# Side-chain replacements in a minibinder against YlqD

The target is the bacterial protein YlqD.

Target sequence: MILCKKRERDIGLSLFLHPKRGASLKIIKKVPVKVVLTEKEREAQIKKWETRESDLEREVEQFHFERKKMEKKHGSLPSNIDDRLNKEIRKRKAEIEGIHYHMEQIQLLPEFYELTIDEVESVVEVLEGMKWQTVKEREIVIEDGHVKRVRDE

Starting binder sequence: MEEEEELEELLEELEEPEEEFRELMRSQFEKLKSLSKSPKFDDDDYREVKKMIDHRFRISPEHSREFRRVAFKFFRSLVKLLRFYERMKRRR

Modelled complex:
């Protein structure tokens, strides 16, 4: 609400002597990173999920081991500790089920489908007159380890 | 079989999900309904189907087994629709 200082419009002369570019609004935009699902890439994605599944299975085994170790040392397991261990185990098993779902989906996707695998942040300058859709529809597409495209299609 | 008949059958398959799933995916379901009213094969429709597939893939189905089964069935139907559009684009 306020202020009278906007009436100090001596910007014309100052701009000519030391030009100042017009103001722009910079935003941070999340940009999807997609990979082209060649058969080689499909196999790589499946193997990536299988590796994650194996890591989770090992974590579940570690929780079972910790339970038995504590039972041996103390004769029994306090219910709060037991509940925590069960919660951690169920969390991992649920994630494993989600991994199986994703791997089934990957097998169904057609060859050359552009699969979103990541998201990065980009600084985008927004200017008057710019089409808003151009700002919204940015993407990065990778094929065989190289950037194929850096905008929407 | 006519292309329009095949498209209608694919869209009918997508309209059969359980009510709970339809409420969760309401915007996607409404978009599919608009396609069935005027089943034209254009690039905008193709792009929308690809967006639906990408959305479904990124949502982890950590819900009940029943929800995951219905979600996977819906995903399969979207992929069938994508393949249909790809075939139509190749034909002149």
């Amino acid at each position: 609400m306020i202020l009278c200082k906007k009436r100090e419009r001596d910007i014309g002369l100052s701009l000519f002597l030391h030009p100042k570019r017009g103001a722009s609004l910079k935003i941070i935009k999340k940009v999807p990173v997609k990979v082209v699902l060649t058969e080689k890439e499909r196999e790589a994605q499946i193997k990536k999920w299988e590796t994650r599944e194996s890591d989770l299975e090992r974590e579940v085994e570690q929780f079972h081991f910790e339970r038995k170790k504590m039972e041996k040392k103390h004769g029994s397991l306090p219910s709060n500790i037991d509940d925590r261990l069960n919660k951690e185990i169920r969390k991992r098993k649920a994630e494993i089920e989600g991994i199986h779902y994703h791997m089934e989906q990957i097998q169904l996707l057609p060859e050359f489908y552009e699969l979103t695998i990541d998201e990065v942040e980009s600084v985008v300058e927004v200017l008057e007159g710019m089409k808003w859709q151009t700002v919204k529809e940015r993407e990065i597409v990778i094929e065989d380890g190289h950037v194929k495209r850096v905008r929407d299609e | 079989m006519e292309e329009e008949e095949e498209l209608e059958e694919l869209l009918e398959e997508l309209e059969e999900p359980e009510e709970e799933f339809r409420e969760l995916m309401r915007s996607q379901f409404e978009k599919l309904k608009s396609l069935s009213k005027s089943p034209k094969f254009d690039d905008d429709d193709y792009r929308e189907v690809k967006k639906m597939i990408d959305h479904r893939f990124r949502i982890s189905p950590e819900h009940s087994r029943e929800f995951r089964r219905v979600a996977f069935k819906f995903f399969r139907s979207l992929v069938k629709l994508l393949r249909f559009y790809e075939r139509m684009k190749r034909r002149r």

All structures and effects on binding described here are a computational model's predictions, not measurements.

## 1. Arginine 65 to lysine

Replacing arginine 65 with lysine, in the binder's fourth helix, leaves predicted binding about the same. Neither side chain keeps a steady contact with the target, and the positive charge is preserved. The starting design remains the parent, the best design so far, on which the next trial is built.

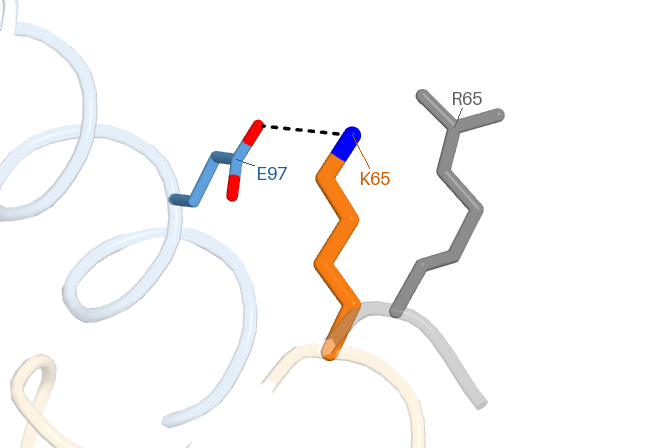
Arginine 65 to lysine near target Glu97, with the old side chain in gray, the new one in orange and target residues in blue. In every panel, a dashed line is a polar contact in that particular model; the discussion ignores those that don't recur across predictions.

## 2. Aspartate 54 to lysine

With aspartate 54 changed to lysine in helix 3, the design is predicted to bind much worse. Asp54 lightly brushes the target's Tyr113 and Thr116, whereas the variant cannot be placed reliably on the target. A long, positive side chain may suit this spot poorly, perhaps because target Lys34 is nearby. The parent stays.

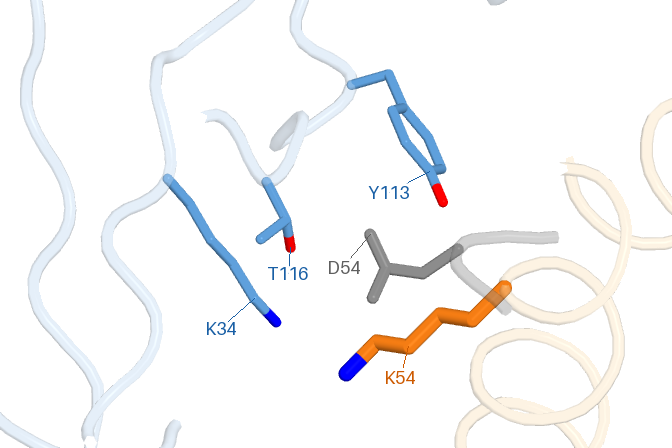
Aspartate 54 to lysine, overlaid on the parent's pose, with target Lys34, Tyr113 and Thr116.

## 3. Arginine 76 to methionine, leucine 82 to phenylalanine

These two replacements in helix 4 are predicted to impair binding severely. In the parent, Arg76 rests against target Leu108, and Leu82 against target Pro110 and Tyr113. The model finds no dependable arrangement for the variant. Phenylalanine may be too bulky here, but either replacement could be responsible, and both are dropped.

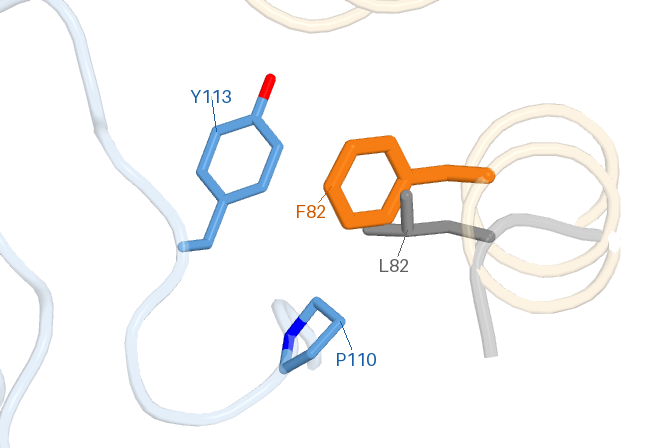
Leucine 82 to phenylalanine beside target Pro110 and Tyr113.

## 4. Arginine 56 to valine, arginine 68 to lysine

The modelled interaction gets stronger with this pair, in helices 3 and 4 respectively. Arg68 only grazes target Glu97 and Tyr101, while Lys68 lies against both and forms a salt bridge with the glutamate. Position 56 stays peripheral, with faint contact to target Tyr101 and Gln105 before and only Gln105 after. Elsewhere, binder Lys50 gains packing with target Tyr113, binder Phe57 meets target His102, and binder Arg65 also pairs with Glu97.

The shorter lysine may position its charge better, though the trial does not separate its effect from the valine's. Both replacements enter the parent.

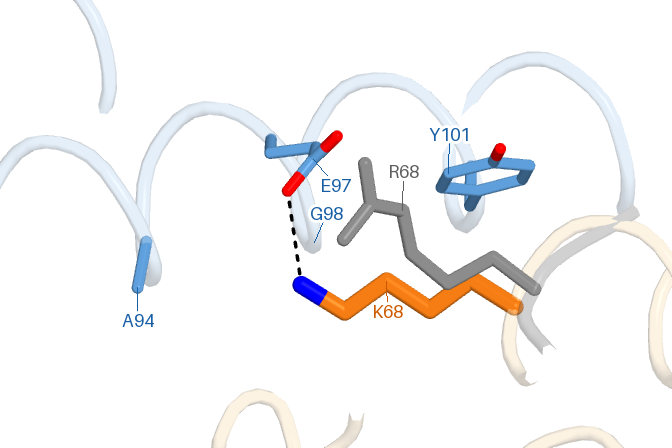
Arginine 68 to lysine among target Ala94, Glu97, Gly98 and Tyr101.

## 5. Glutamate 5 to aspartate, aspartate 54 to asparagine

The design carrying both replacements is predicted to bind better. Position 5, in helix 1, has no lasting target contact in either form. Asp54 in this parent hydrogen-bonds to target Tyr113. Asn54 keeps that bond, packs against target Tyr113 and Thr116, and hydrogen-bonds to the backbone of target Glu114 and Thr116. Binder Arg58 also settles against Thr116.

An amide can both donate and accept hydrogen bonds, which suits the exposed backbone of a strand. Asn54 is therefore the likelier cause, although it is not tested alone. Both are carried forward.

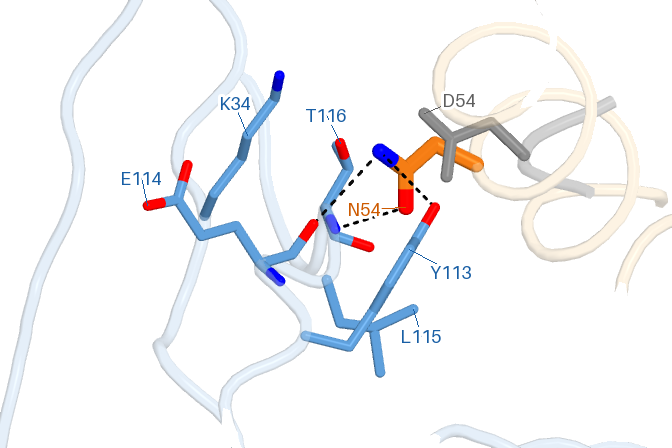
Aspartate 54 to asparagine with target Lys34 and Tyr113 through Thr116.

## 6. Glutamate 86 to phenylalanine

Changing glutamate 86 to phenylalanine in helix 4 makes the design much less likely to bind, by the model. The ring packs against target Pro110, which the glutamate hardly reaches. However, binder Lys50 loses its backbone hydrogen bond to target Tyr113 and comes near the like charge of target Lys34. Binder Asn54 loses its packing with Tyr113 and its bond to the backbone of target Glu114. The new hydrophobic contact seems to come at the expense of helix 3's fit, and it is not kept.

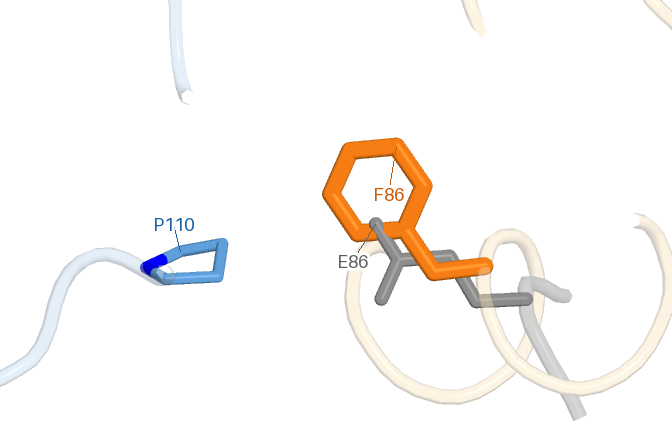
Glutamate 86 to phenylalanine next to target Pro110.

## 7. Arginine 65 to asparagine, arginine 69 to methionine

Together, these helix 4 replacements leave the modelled interaction essentially unchanged. Arg65 has no steady target contact in this parent, and Asn65 only skims target Glu97. Position 69 just reaches target Tyr101 with either side chain. Binder Lys68 adds packing against target Gly98, without evident benefit. Neither arginine appears essential, but the parent retains them.

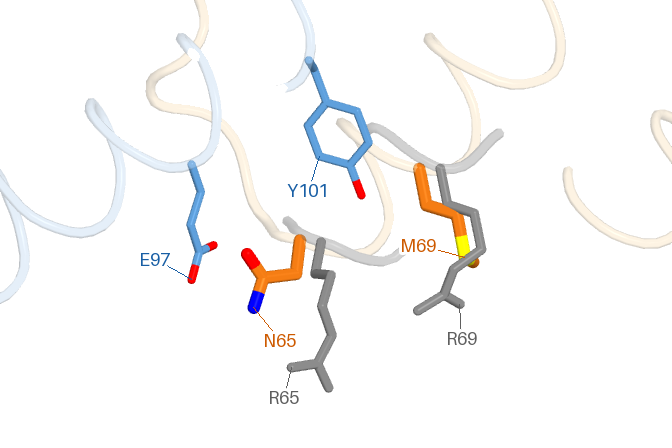
Arginine 65 to asparagine and arginine 69 to methionine, with target Glu97 and Tyr101.

## 8. Isoleucine 59 to leucine

Isoleucine 59 to leucine, in the loop between helices 3 and 4, is predicted to improve binding. Both side chains make only glancing contact with target His102, so the contacts do not explain the gain. Moving the side chain's branch away from the backbone might ease the loop's conformation. Leu59 joins the parent.

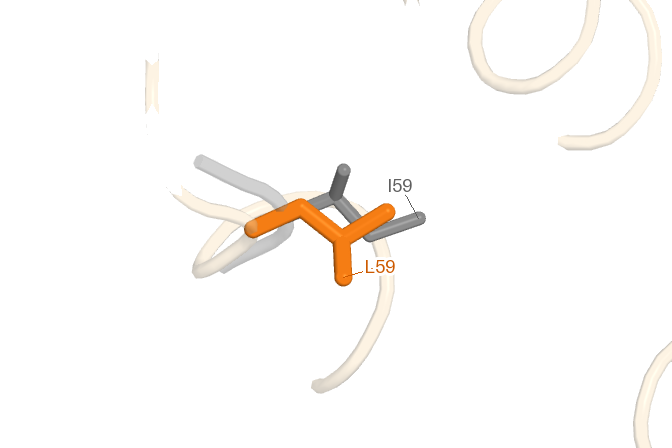
Isoleucine 59 to leucine, with no target residue close enough to be drawn.

## 9. Lysine 50 to glutamine, proline 61 to methionine

This pair, in helix 3 and the following loop, makes the modelled interaction much weaker. Gln50 preserves the lysine's backbone hydrogen bond and packing with target Tyr113. Pro61 sits lightly by target Ala94, Glu95 and Gly98, whereas Met61 presses against target Glu95, Gly98, Ile99 and His102.

Binder Ser60 gains a hydrogen bond to target Gln105, and binder Lys68 trades its bond to the Ala94 backbone for packing against Gly98. Binder Arg58 loses its hold on target Ile117 and Asp118. The rearrangement points toward the methionine without isolating it. Neither replacement is kept.

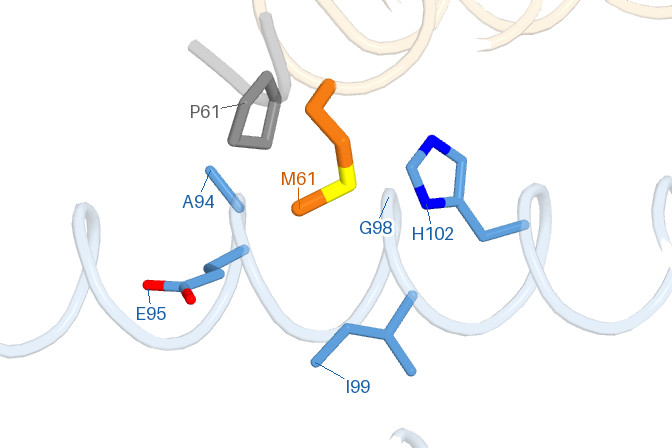
Proline 61 to methionine with target Ala94, Glu95, Gly98, Ile99 and His102.

## 10. Proline 61 to methionine

On its own, proline 61 to methionine is predicted to impair binding greatly, enough to account for the previous result. Met61 makes the same contacts with the target helix. Again binder Arg58 loses its bond to the backbone of target Ile117 and its packing with Asp118, and binder Lys68 lets go of target Ala94. Compact, rigid proline may shape the loop so that the flanking helices sit well. The parent keeps Pro61.

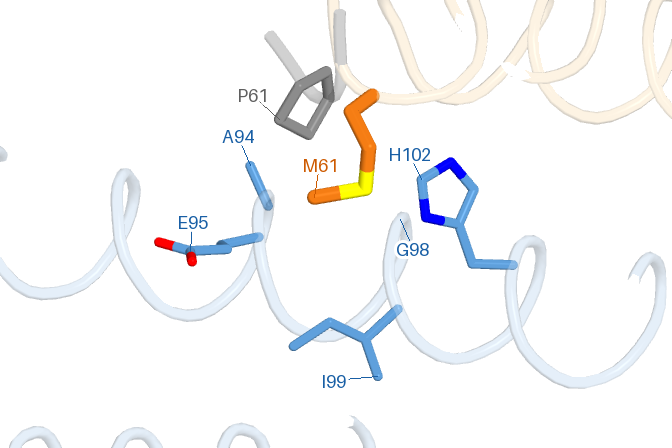
Proline 61 to methionine alone, near target Ala94, Glu95, Gly98, Ile99 and His102.

## 11. Lysine 50 to glutamine, arginine 58 to asparagine

With these two helix 3 replacements, the design is predicted to bind about as well as the parent. Gln50 loses packing with target Tyr113 but keeps the backbone hydrogen bond, which needs no particular side chain. Arg58 lies along target Thr116 and Asp118 and bonds to the backbone of target Ile117; Asn58 bonds to the Thr116 backbone instead. One link to the strand may substitute for another. The parent is unchanged.

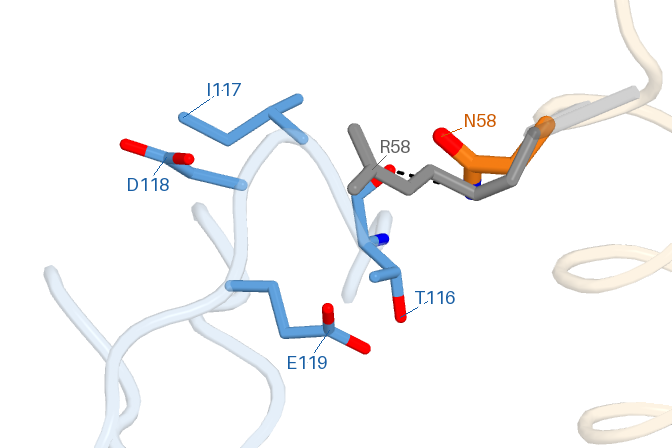
Arginine 58 to asparagine beside target Thr116, Ile117, Asp118 and Glu119.

## 12. Proline 61 to methionine, phenylalanine 72 to methionine

By the model, methionines at these loop and helix 4 positions make binding far less likely. Met61 now packs only against target His102. Met72 keeps the phenylalanine's contacts with target Tyr101, Glu104 and Gln105 but misses Leu108. Binder Lys68 loses its bonds to target Ala94 and Glu97. Gains elsewhere, including a salt bridge from binder Arg76 to target Glu104, apparently do not compensate. Both replacements are discarded.

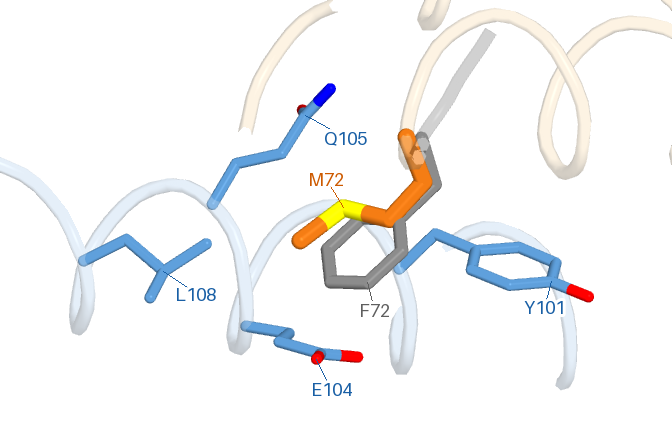
Phenylalanine 72 to methionine with target Tyr101, Glu104, Gln105 and Leu108.

## 13. Phenylalanine 57 to serine

The design is predicted to bind worse when phenylalanine 57, in helix 3, becomes serine. Phe57 nestles among target His102, Gln105, Ile106 and Leu115, spanning helix and strand, and makes a backbone hydrogen bond to His102. Ser57 retains only faint contact with His102, Gln105 and Leu115, and binder Arg58 loses its packing with target Asp118. A small polar side chain probably leaves this partly hydrophobic space unfilled. Phe57 stays.

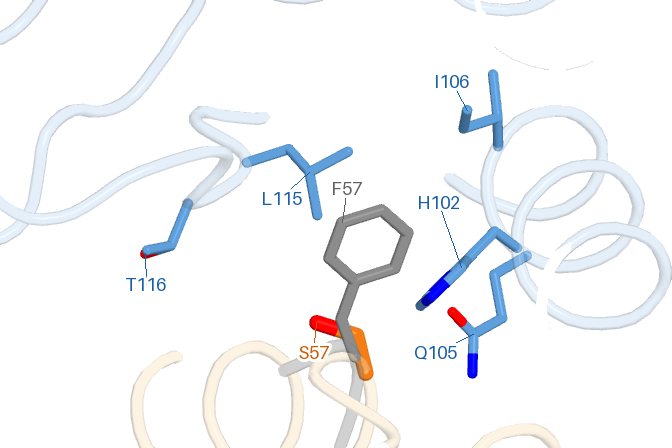
Phenylalanine 57 to serine among target His102, Gln105, Ile106, Leu115 and Thr116.

## 14. Phenylalanine 72 to methionine

As a single replacement, phenylalanine 72 to methionine weakens the modelled interaction. Met72 again contacts target Tyr101, Glu104 and Gln105 but not Leu108, and binder Lys68 loses its bond to target Ala94. Binder Pro61, Ala71 and Arg76 gain contacts with target Gly98, Tyr101 and Glu104 respectively. Even so, a broad ring seems to cover this helix face better than a flexible chain does. The parent retains Phe72.

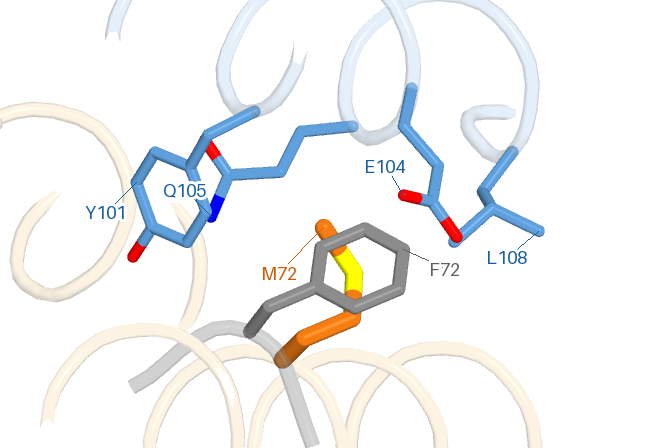
Phenylalanine 72 to methionine alone, facing target Tyr101, Glu104, Gln105 and Leu108.

## 15. Serine 60 to threonine, proline 61 to methionine

These neighbouring loop replacements are predicted to impair binding. Ser60 has no steady target contact, while Thr60 packs against target Tyr101 and Gln105 and hydrogen-bonds to the latter. Met61 reaches target Trp49 as well as Glu95, Gly98, Ile99 and His102. Yet binder Arg58 loses its contacts with target Thr116, Ile117 and Asp118. The setback is smaller than with Met61 alone, so threonine may offset some of the cost. Neither is adopted.

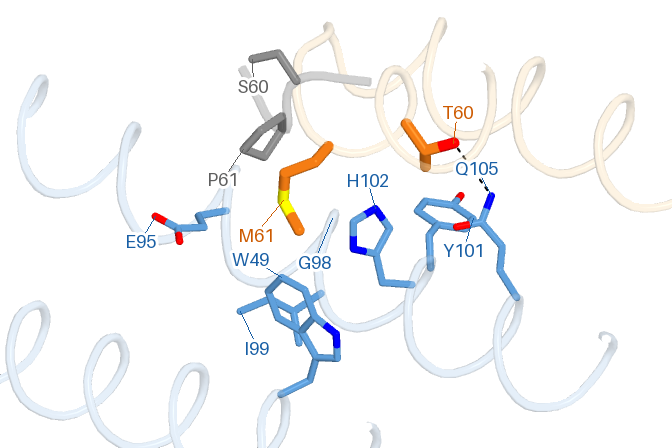
Serine 60 to threonine and proline 61 to methionine, with target Trp49, Glu95, Gly98, Ile99, Tyr101, His102 and Gln105.

## What the predictions favor

The best design is the parent established in trial 8, and it is predicted to bind much better than the start. It carries glutamate 5 to aspartate, aspartate 54 to asparagine, arginine 56 to valine, isoleucine 59 to leucine and arginine 68 to lysine.

Final binder sequence: MEEEDELEELLEELEEPEEEFRELMRSQFEKLKSLSKSPKFDDDDYREVKKMINHVFRLSPEHSREFKRVAFKFFRSLVKLLRFYERMKRRR

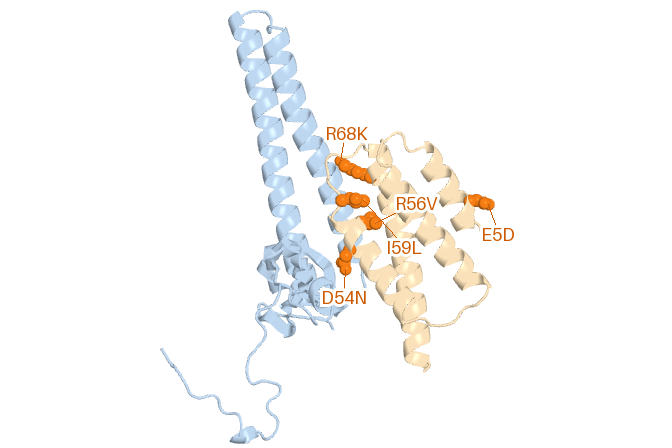
The final complex, with the target in pale blue, the binder in pale orange and side chains that differ from the start as orange spheres.

At the centre of the interface, the predictions favor aromatic side chains. Binder Phe57 fills the space between the target's helix and strand, and binder Phe72 covers the helix from Tyr101 to Leu108. Binder Ile53, Phe75, Arg76, Leu82 and Arg83 extend the packing over target Leu108, Leu109, Pro110 and Tyr113, although none is tested alone.

Around this centre, the favored side chains are polar: asparagine at binder position 54, against target Tyr113 and the strand backbone, and lysine at 68, opposite target Glu97. Each arrives with a second replacement, so its credit is inferred. In the binder's loop, leucine is preferred at 59 and proline at 61. Positions 50, 58, 65 and 69 can tolerate some change.

The predictions argue against lysine at binder position 54, serine at 57, methionine at 61 or 72, phenylalanine at 86, and Met76 combined with Phe82. Added hydrophobic packing at the edges is disfavored when existing hydrogen bonds to the target are lost in exchange.